# A nanobody against the RNase YbeY

The target is YbeY, an rRNA maturation RNase from Candidatus Harrisonbacteria. Its site spans several strands, their neighbouring loops and part of a helix.

Target sequence: MKYGSVIVTEKKLEAYKKETAALVRRFLRLMGENDGYVEIYLVGNKFMEKNVLSFPAPNDVPRPDIKGKMLGEVYLNPIYIKSKKENFKYMLIHGLLHLLGYDHKRKTDRIVMEQKENELLVLLLDRQHPKKGKRT

Starting nanobody: QVQLQESGGGLVQAGGSLRLSCAGSGRTLSDFALAWFRQAPGKEREFVSSIGPVGQYTVYRDSVKGRFTIARDNAANAVYLQMNSLKPEDTAVYYCAAQEALDRNFYWGQGTQVTVSS

Numbering is sequential along each chain, without an antibody scheme. All structures and binding effects here are computed, not measured. Each design mutates the reference, the best binder so far, beginning with the starting nanobody.

## L102->Y

Judged against the reference, L102->Y in CDR3 confers improved predicted binding. Leucine pairs backbones with target S54 and rests against S54 and H98. Tyrosine keeps these contacts, reaches target L53 and T136, and hydrogen-bonds to T136 and the V52 backbone. The larger ring plausibly fills the site better. This design becomes the reference.

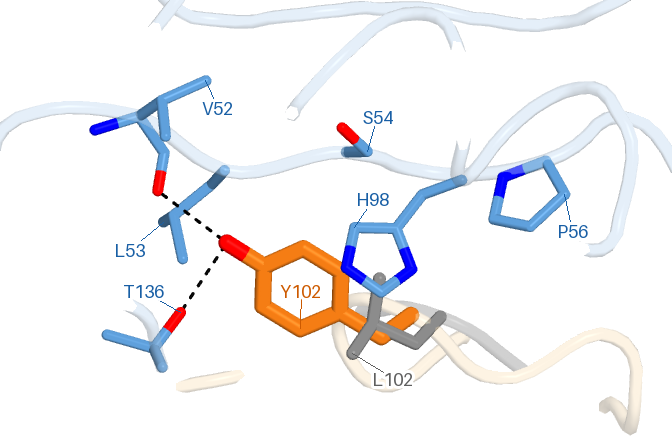
L102->Y, with the old side chain gray, the new one orange, and target residues including V52, L53, S54 and H98 blue. These views use one predicted model apiece and draw its polar contacts as dashes; only those that persist from model to model count as bonds in the text.

## P53->T and V59->L

For modelled binding, P53->T with V59->L in CDR2 is inconsequential. Threonine keeps proline's contact with target F55 but loses Y75, while position 59 trades a glancing touch on target Y41 for packing against R63. Loss and gain may cancel, and neither mutation is kept.

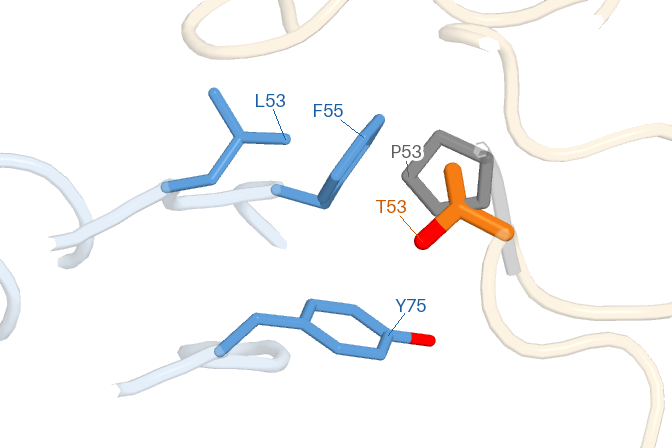
P53->T beside target L53, F55 and Y75.

## G55->L, Q99->M, A101->S and R104->I

Together, G55->L in CDR2 and Q99->M, A101->S and R104->I in CDR3 push predicted binding downward. In the reference, binder G55 grazes target F47, Q99 and A101 lie against target F55, and Q99 and R104 hydrogen-bond to the target backbone. Methionine and isoleucine cannot supply those side-chain bonds, but the mutant cannot be placed reliably, so the cause is uncertain. The reference stands.

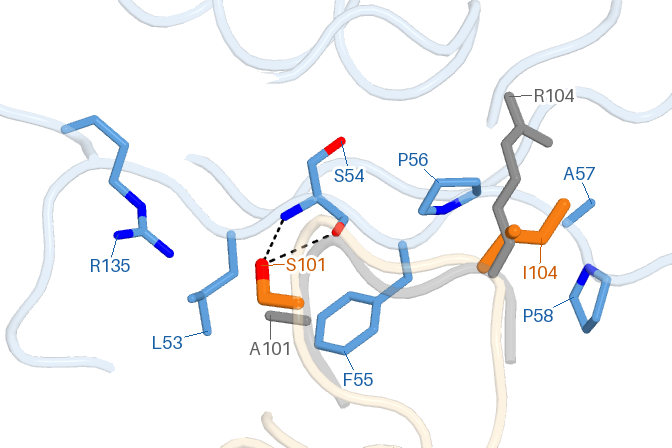
R104->I and A101->S near target L53, F55, P56 and A57.

## A33->I and P53->L

Against the reference, A33->I in CDR1 and P53->L in CDR2 confer greatly improved predicted binding. Both positions still meet target F55. Position 53 also keeps target Y75 and adds a backbone hydrogen bond to it, while binder V54 gains target T9. Larger aliphatic groups may cover the two rings better, and replacing proline frees a backbone NH. Both mutations are carried forward.

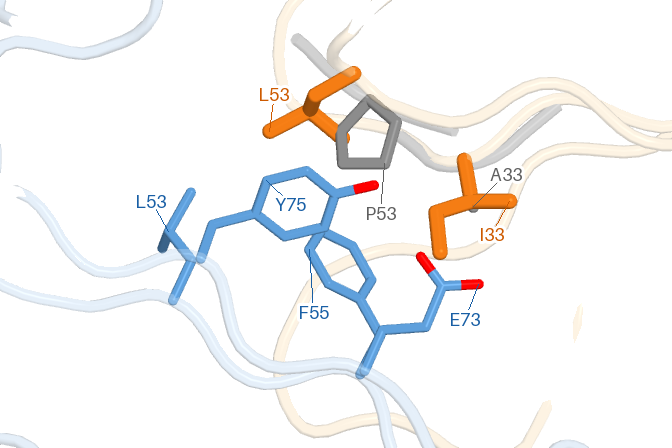
P53->L and A33->I near target F55 and Y75, with the old binder laid onto the new pose.

## F32->W, G55->A, D103->E and F106->Y

For computed binding, the combination of F32->W, G55->A, D103->E and F106->Y is beneficial. In CDR3, D103 only brushes target P56, whereas the longer glutamate forms a salt bridge with target K105. Position 106 keeps target P58 and V61 and adds a backbone hydrogen bond to D60. Positions 32 in CDR1 and 55 in CDR2 make little or no contact, before or after.

Elsewhere, binder F37 and F47 gain target R63 as binder V59 loses it, and binder F47 exchanges target V61 for D65. The new polar contacts may explain the gain, though no mutation is isolated. All four enter the reference.

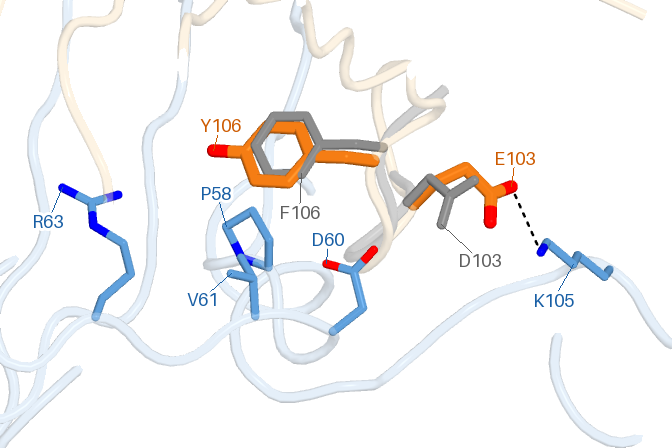
F106->Y and D103->E with target P58, D60, V61 and K105.

## Y57->E and N105->P

Y57->E in CDR2 and N105->P in CDR3 drive expected binding down. Glutamate retains target Y41 and hydrogen-bonds to Y75, but loses I7 and sits near the like-charged target E73. Proline gives up asparagine's contact with target D60, and hydrogen bonds from binder R104, Y106 and W108 to target N59 and D60 disappear. Repulsion, a distorted loop or both could be responsible. The pair is dropped.

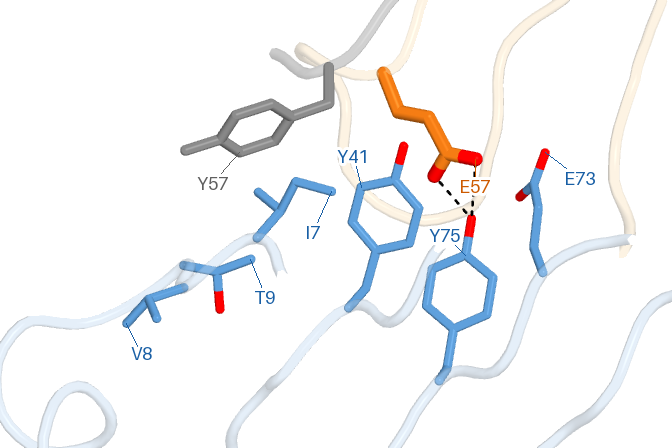
Y57->E among target I7, Y41, E73 and Y75.

## Y102->T

Compared with the reference, Y102->T brings no real change in predicted binding. Threonine loses target V52 and L53 but retains H98 and the backbone pairing with S54. Binder D31 picks up target L53, which may compensate. Tyrosine stays.

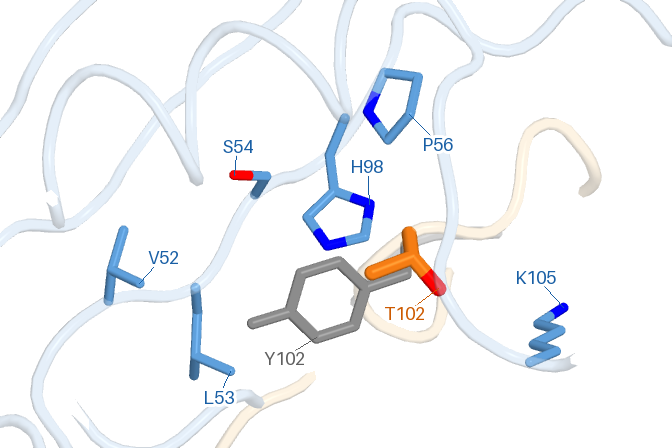
Y102->T beside target V52, L53, S54 and H98.

## A55->P and N105->G

For predicted binding, A55->P with N105->G matters little. Proline reaches target F47 where alanine has no lasting contact, glycine nearly lets go of target D60, and binder D31 gains target L53. These contacts appear peripheral, and the reference is unchanged.

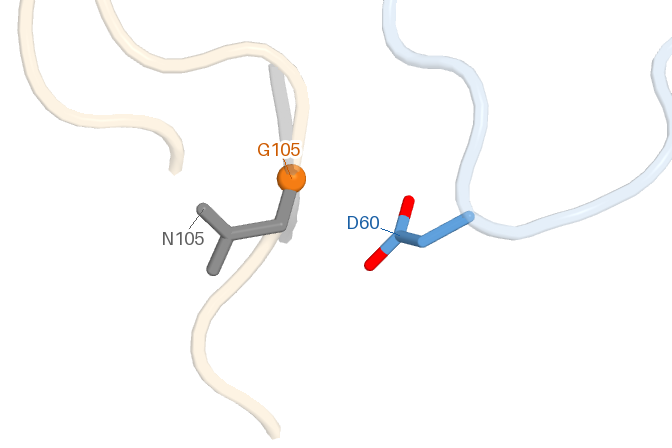
N105->G next to target D60.

## Y57->M

Y57->M leaves modelled binding essentially where it is. Methionine lies against target I7 and Y41 just as tyrosine does, suggesting that nonpolar bulk serves here without a ring. The mutation is not adopted.

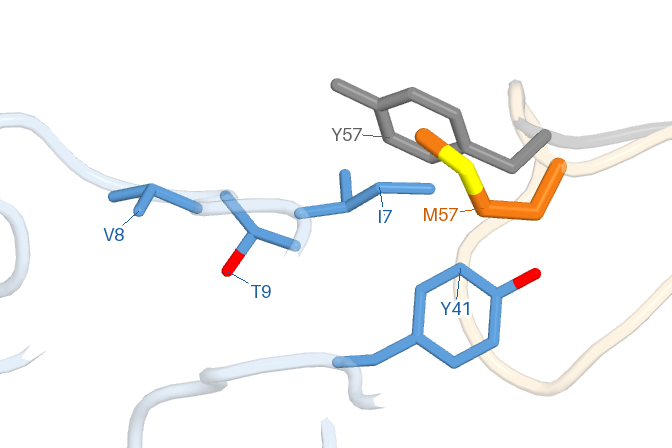
Y57->M with target I7, V8, T9 and Y41.

## I33->V

Judged against the reference, I33->V confers no appreciable change in computed binding. Valine, one carbon smaller, still touches target F55, so either branched side chain seems sufficient. Isoleucine remains.

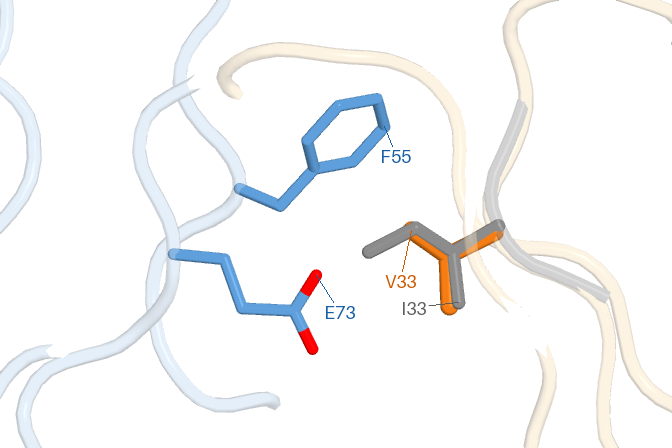
I33->V near target F55 and E73.

## Y57->F

For expected binding, Y57->F is neutral. The ring keeps target I7 and Y41 and adds T9, so the tyrosine hydroxyl looks dispensable. The reference holds.

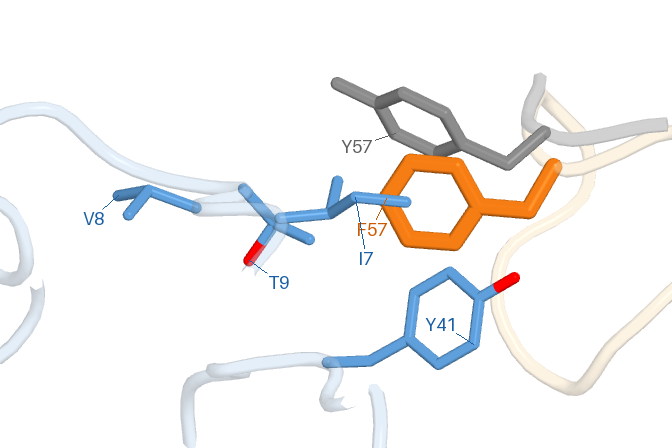
Y57->F beside target I7, T9 and Y41.

## R104->L and Y106->W

R104->L and Y106->W in CDR3 push predicted binding neither up nor down. Leucine keeps target P56 but forfeits arginine's hydrogen bonds to A57, N59 and L99. Tryptophan, like tyrosine, covers target P58 and V61 and bonds to D60. Framework contacts rearrange, and binder D31 gains target L53. Nonpolar packing may offset the lost bonds. Neither mutation is retained.

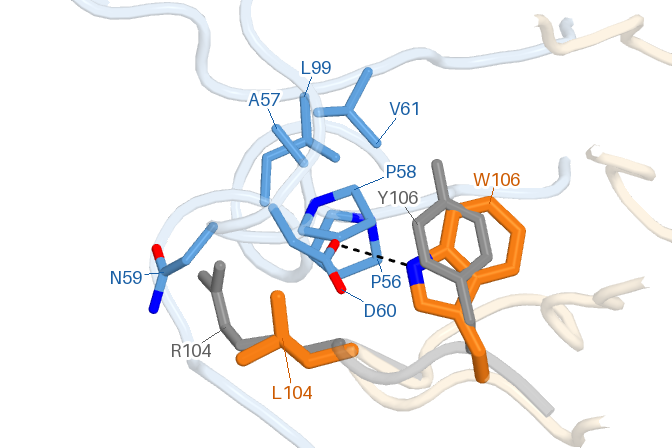
R104->L and Y106->W along target P56, P58, N59, D60 and V61.

## Y102->F and N105->Q

Relative to the reference, Y102->F and N105->Q give much the same modelled binding. Phenylalanine loses only the hydrogen bond to target V52, and glutamine preserves the contact with target D60. That bond therefore seems to contribute little. The reference stays.

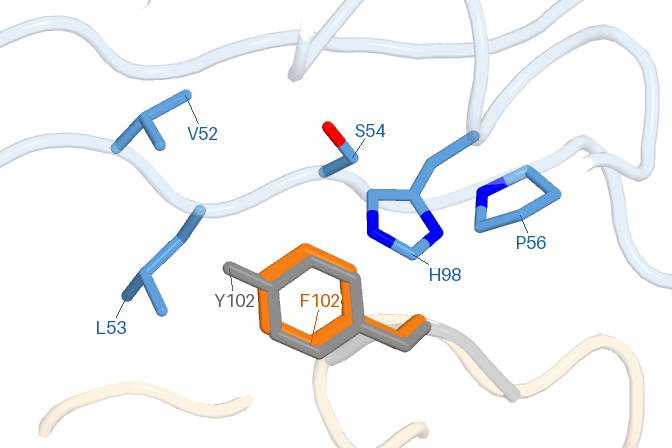
Y102->F with target V52, L53, S54 and H98.

## V54->H, A101->F, R104->I and Y106->N

For predicted binding, the set V54->H, A101->F, R104->I and Y106->N is very harmful. In the reference, V54 in CDR2 meets target T9 and F47, A101 sits against target L53 and F55, and R104 and Y106 hold the target stretch from P56 to V61. Crowding at 101 or lost aromatic packing at 106 is conceivable, but no dependable structure emerges to show either. The design is discarded.

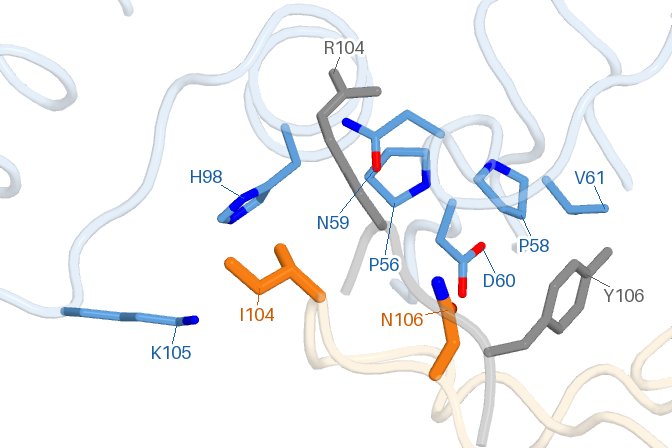
R104->I and Y106->N near target P56, P58, D60 and V61, with the variant laid onto the earlier design's pose.

## N105->G

Alone, N105->G hardly moves computed binding and is not kept. Contact with target D60 again fades to a graze. Losing that contact is thus unlikely to explain the decline with Y57->E and N105->P.

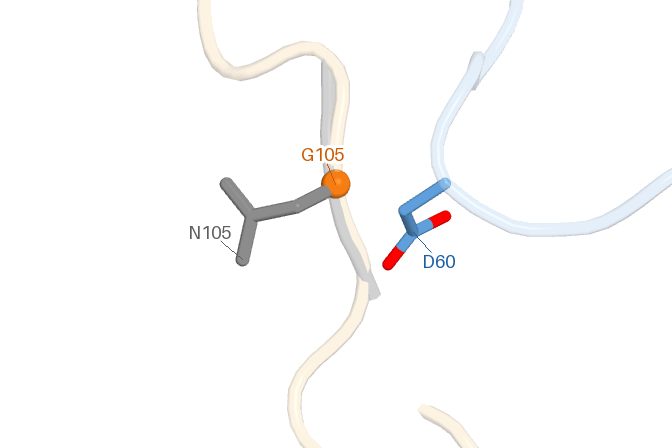
N105->G beside target D60.

## V54->I and Q99->K

Judged against the reference, V54->I and Q99->K confer sharply diminished predicted binding. Isoleucine keeps target T9 and F47 and adds V43. Lysine preserves glutamine's hydrogen bond to the target P56 backbone but no longer lies against F55 and P58. Binder R104 also loses target N59, and binder F37 loses target R63. The losses point toward a charge poorly accommodated at 99, although crowding at 54 is not excluded. Neither mutation is kept.

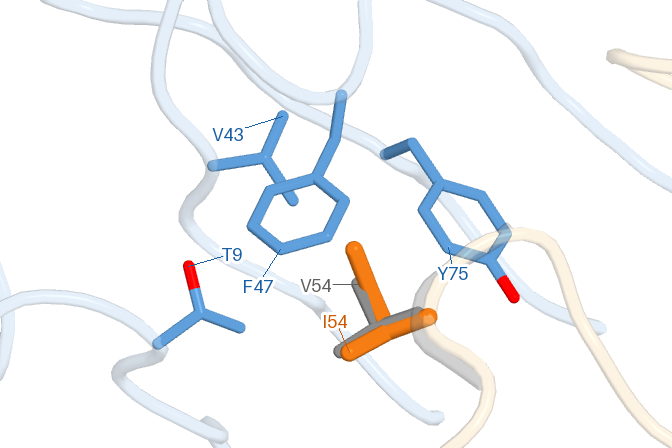
V54->I among target T9, V43, F47 and Y75.

## The resulting nanobody

The best design carries F32->W, A33->I, P53->L, G55->A, L102->Y, D103->E and F106->Y. Its predicted binding is far better than that of the start, and its interface is modelled with confidence.

Final sequence: QVQLQESGGGLVQAGGSLRLSCAGSGRTLSDWILAWFRQAPGKEREFVSSIGLVAQYTVYRDSVKGRFTIARDNAANAVYLQMNSLKPEDTAVYYCAAQEAYERNYYWGQGTQVTVSS

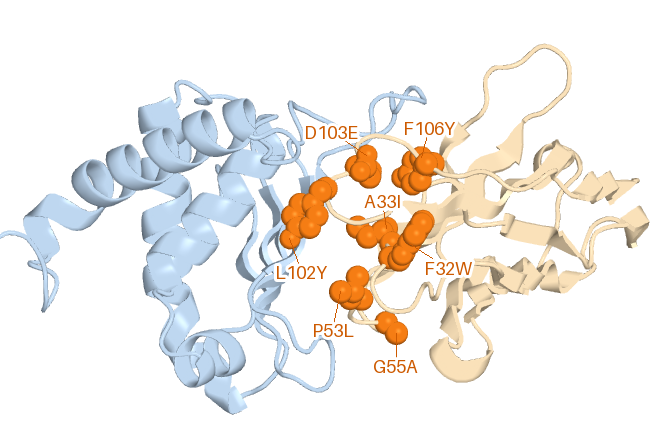
The final complex, with the target pale blue, the binder pale orange, and side chains that differ from the start as orange spheres.

## What this target wants

The predictions favor nonpolar cover over target F55 and Y75. The largest gain comes with isoleucine at binder 33 and leucine at 53 together, and valine serves equally at 33. Binder 57 suits tyrosine, phenylalanine or methionine against target I7 and Y41.

In CDR3, they favor backbone pairing between position 102 and target S54, with tyrosine, phenylalanine or threonine preferred to leucine. An aromatic residue at 106 covers target P58 and V61, and glutamate at 103 reaches target K105, though its benefit is seen only in combination. Binder R104 bonds to the target backbone, yet leucine is tolerated alongside W106. Position 105 accepts glycine or glutamine.

The predictions also favor keeping binder V54, Q99 and A101, and avoiding glutamate at 57, lysine at 99, a bulky ring at 101 and proline at 105. Each of these cautions rests on designs with several mutations, so individual blame remains an inference.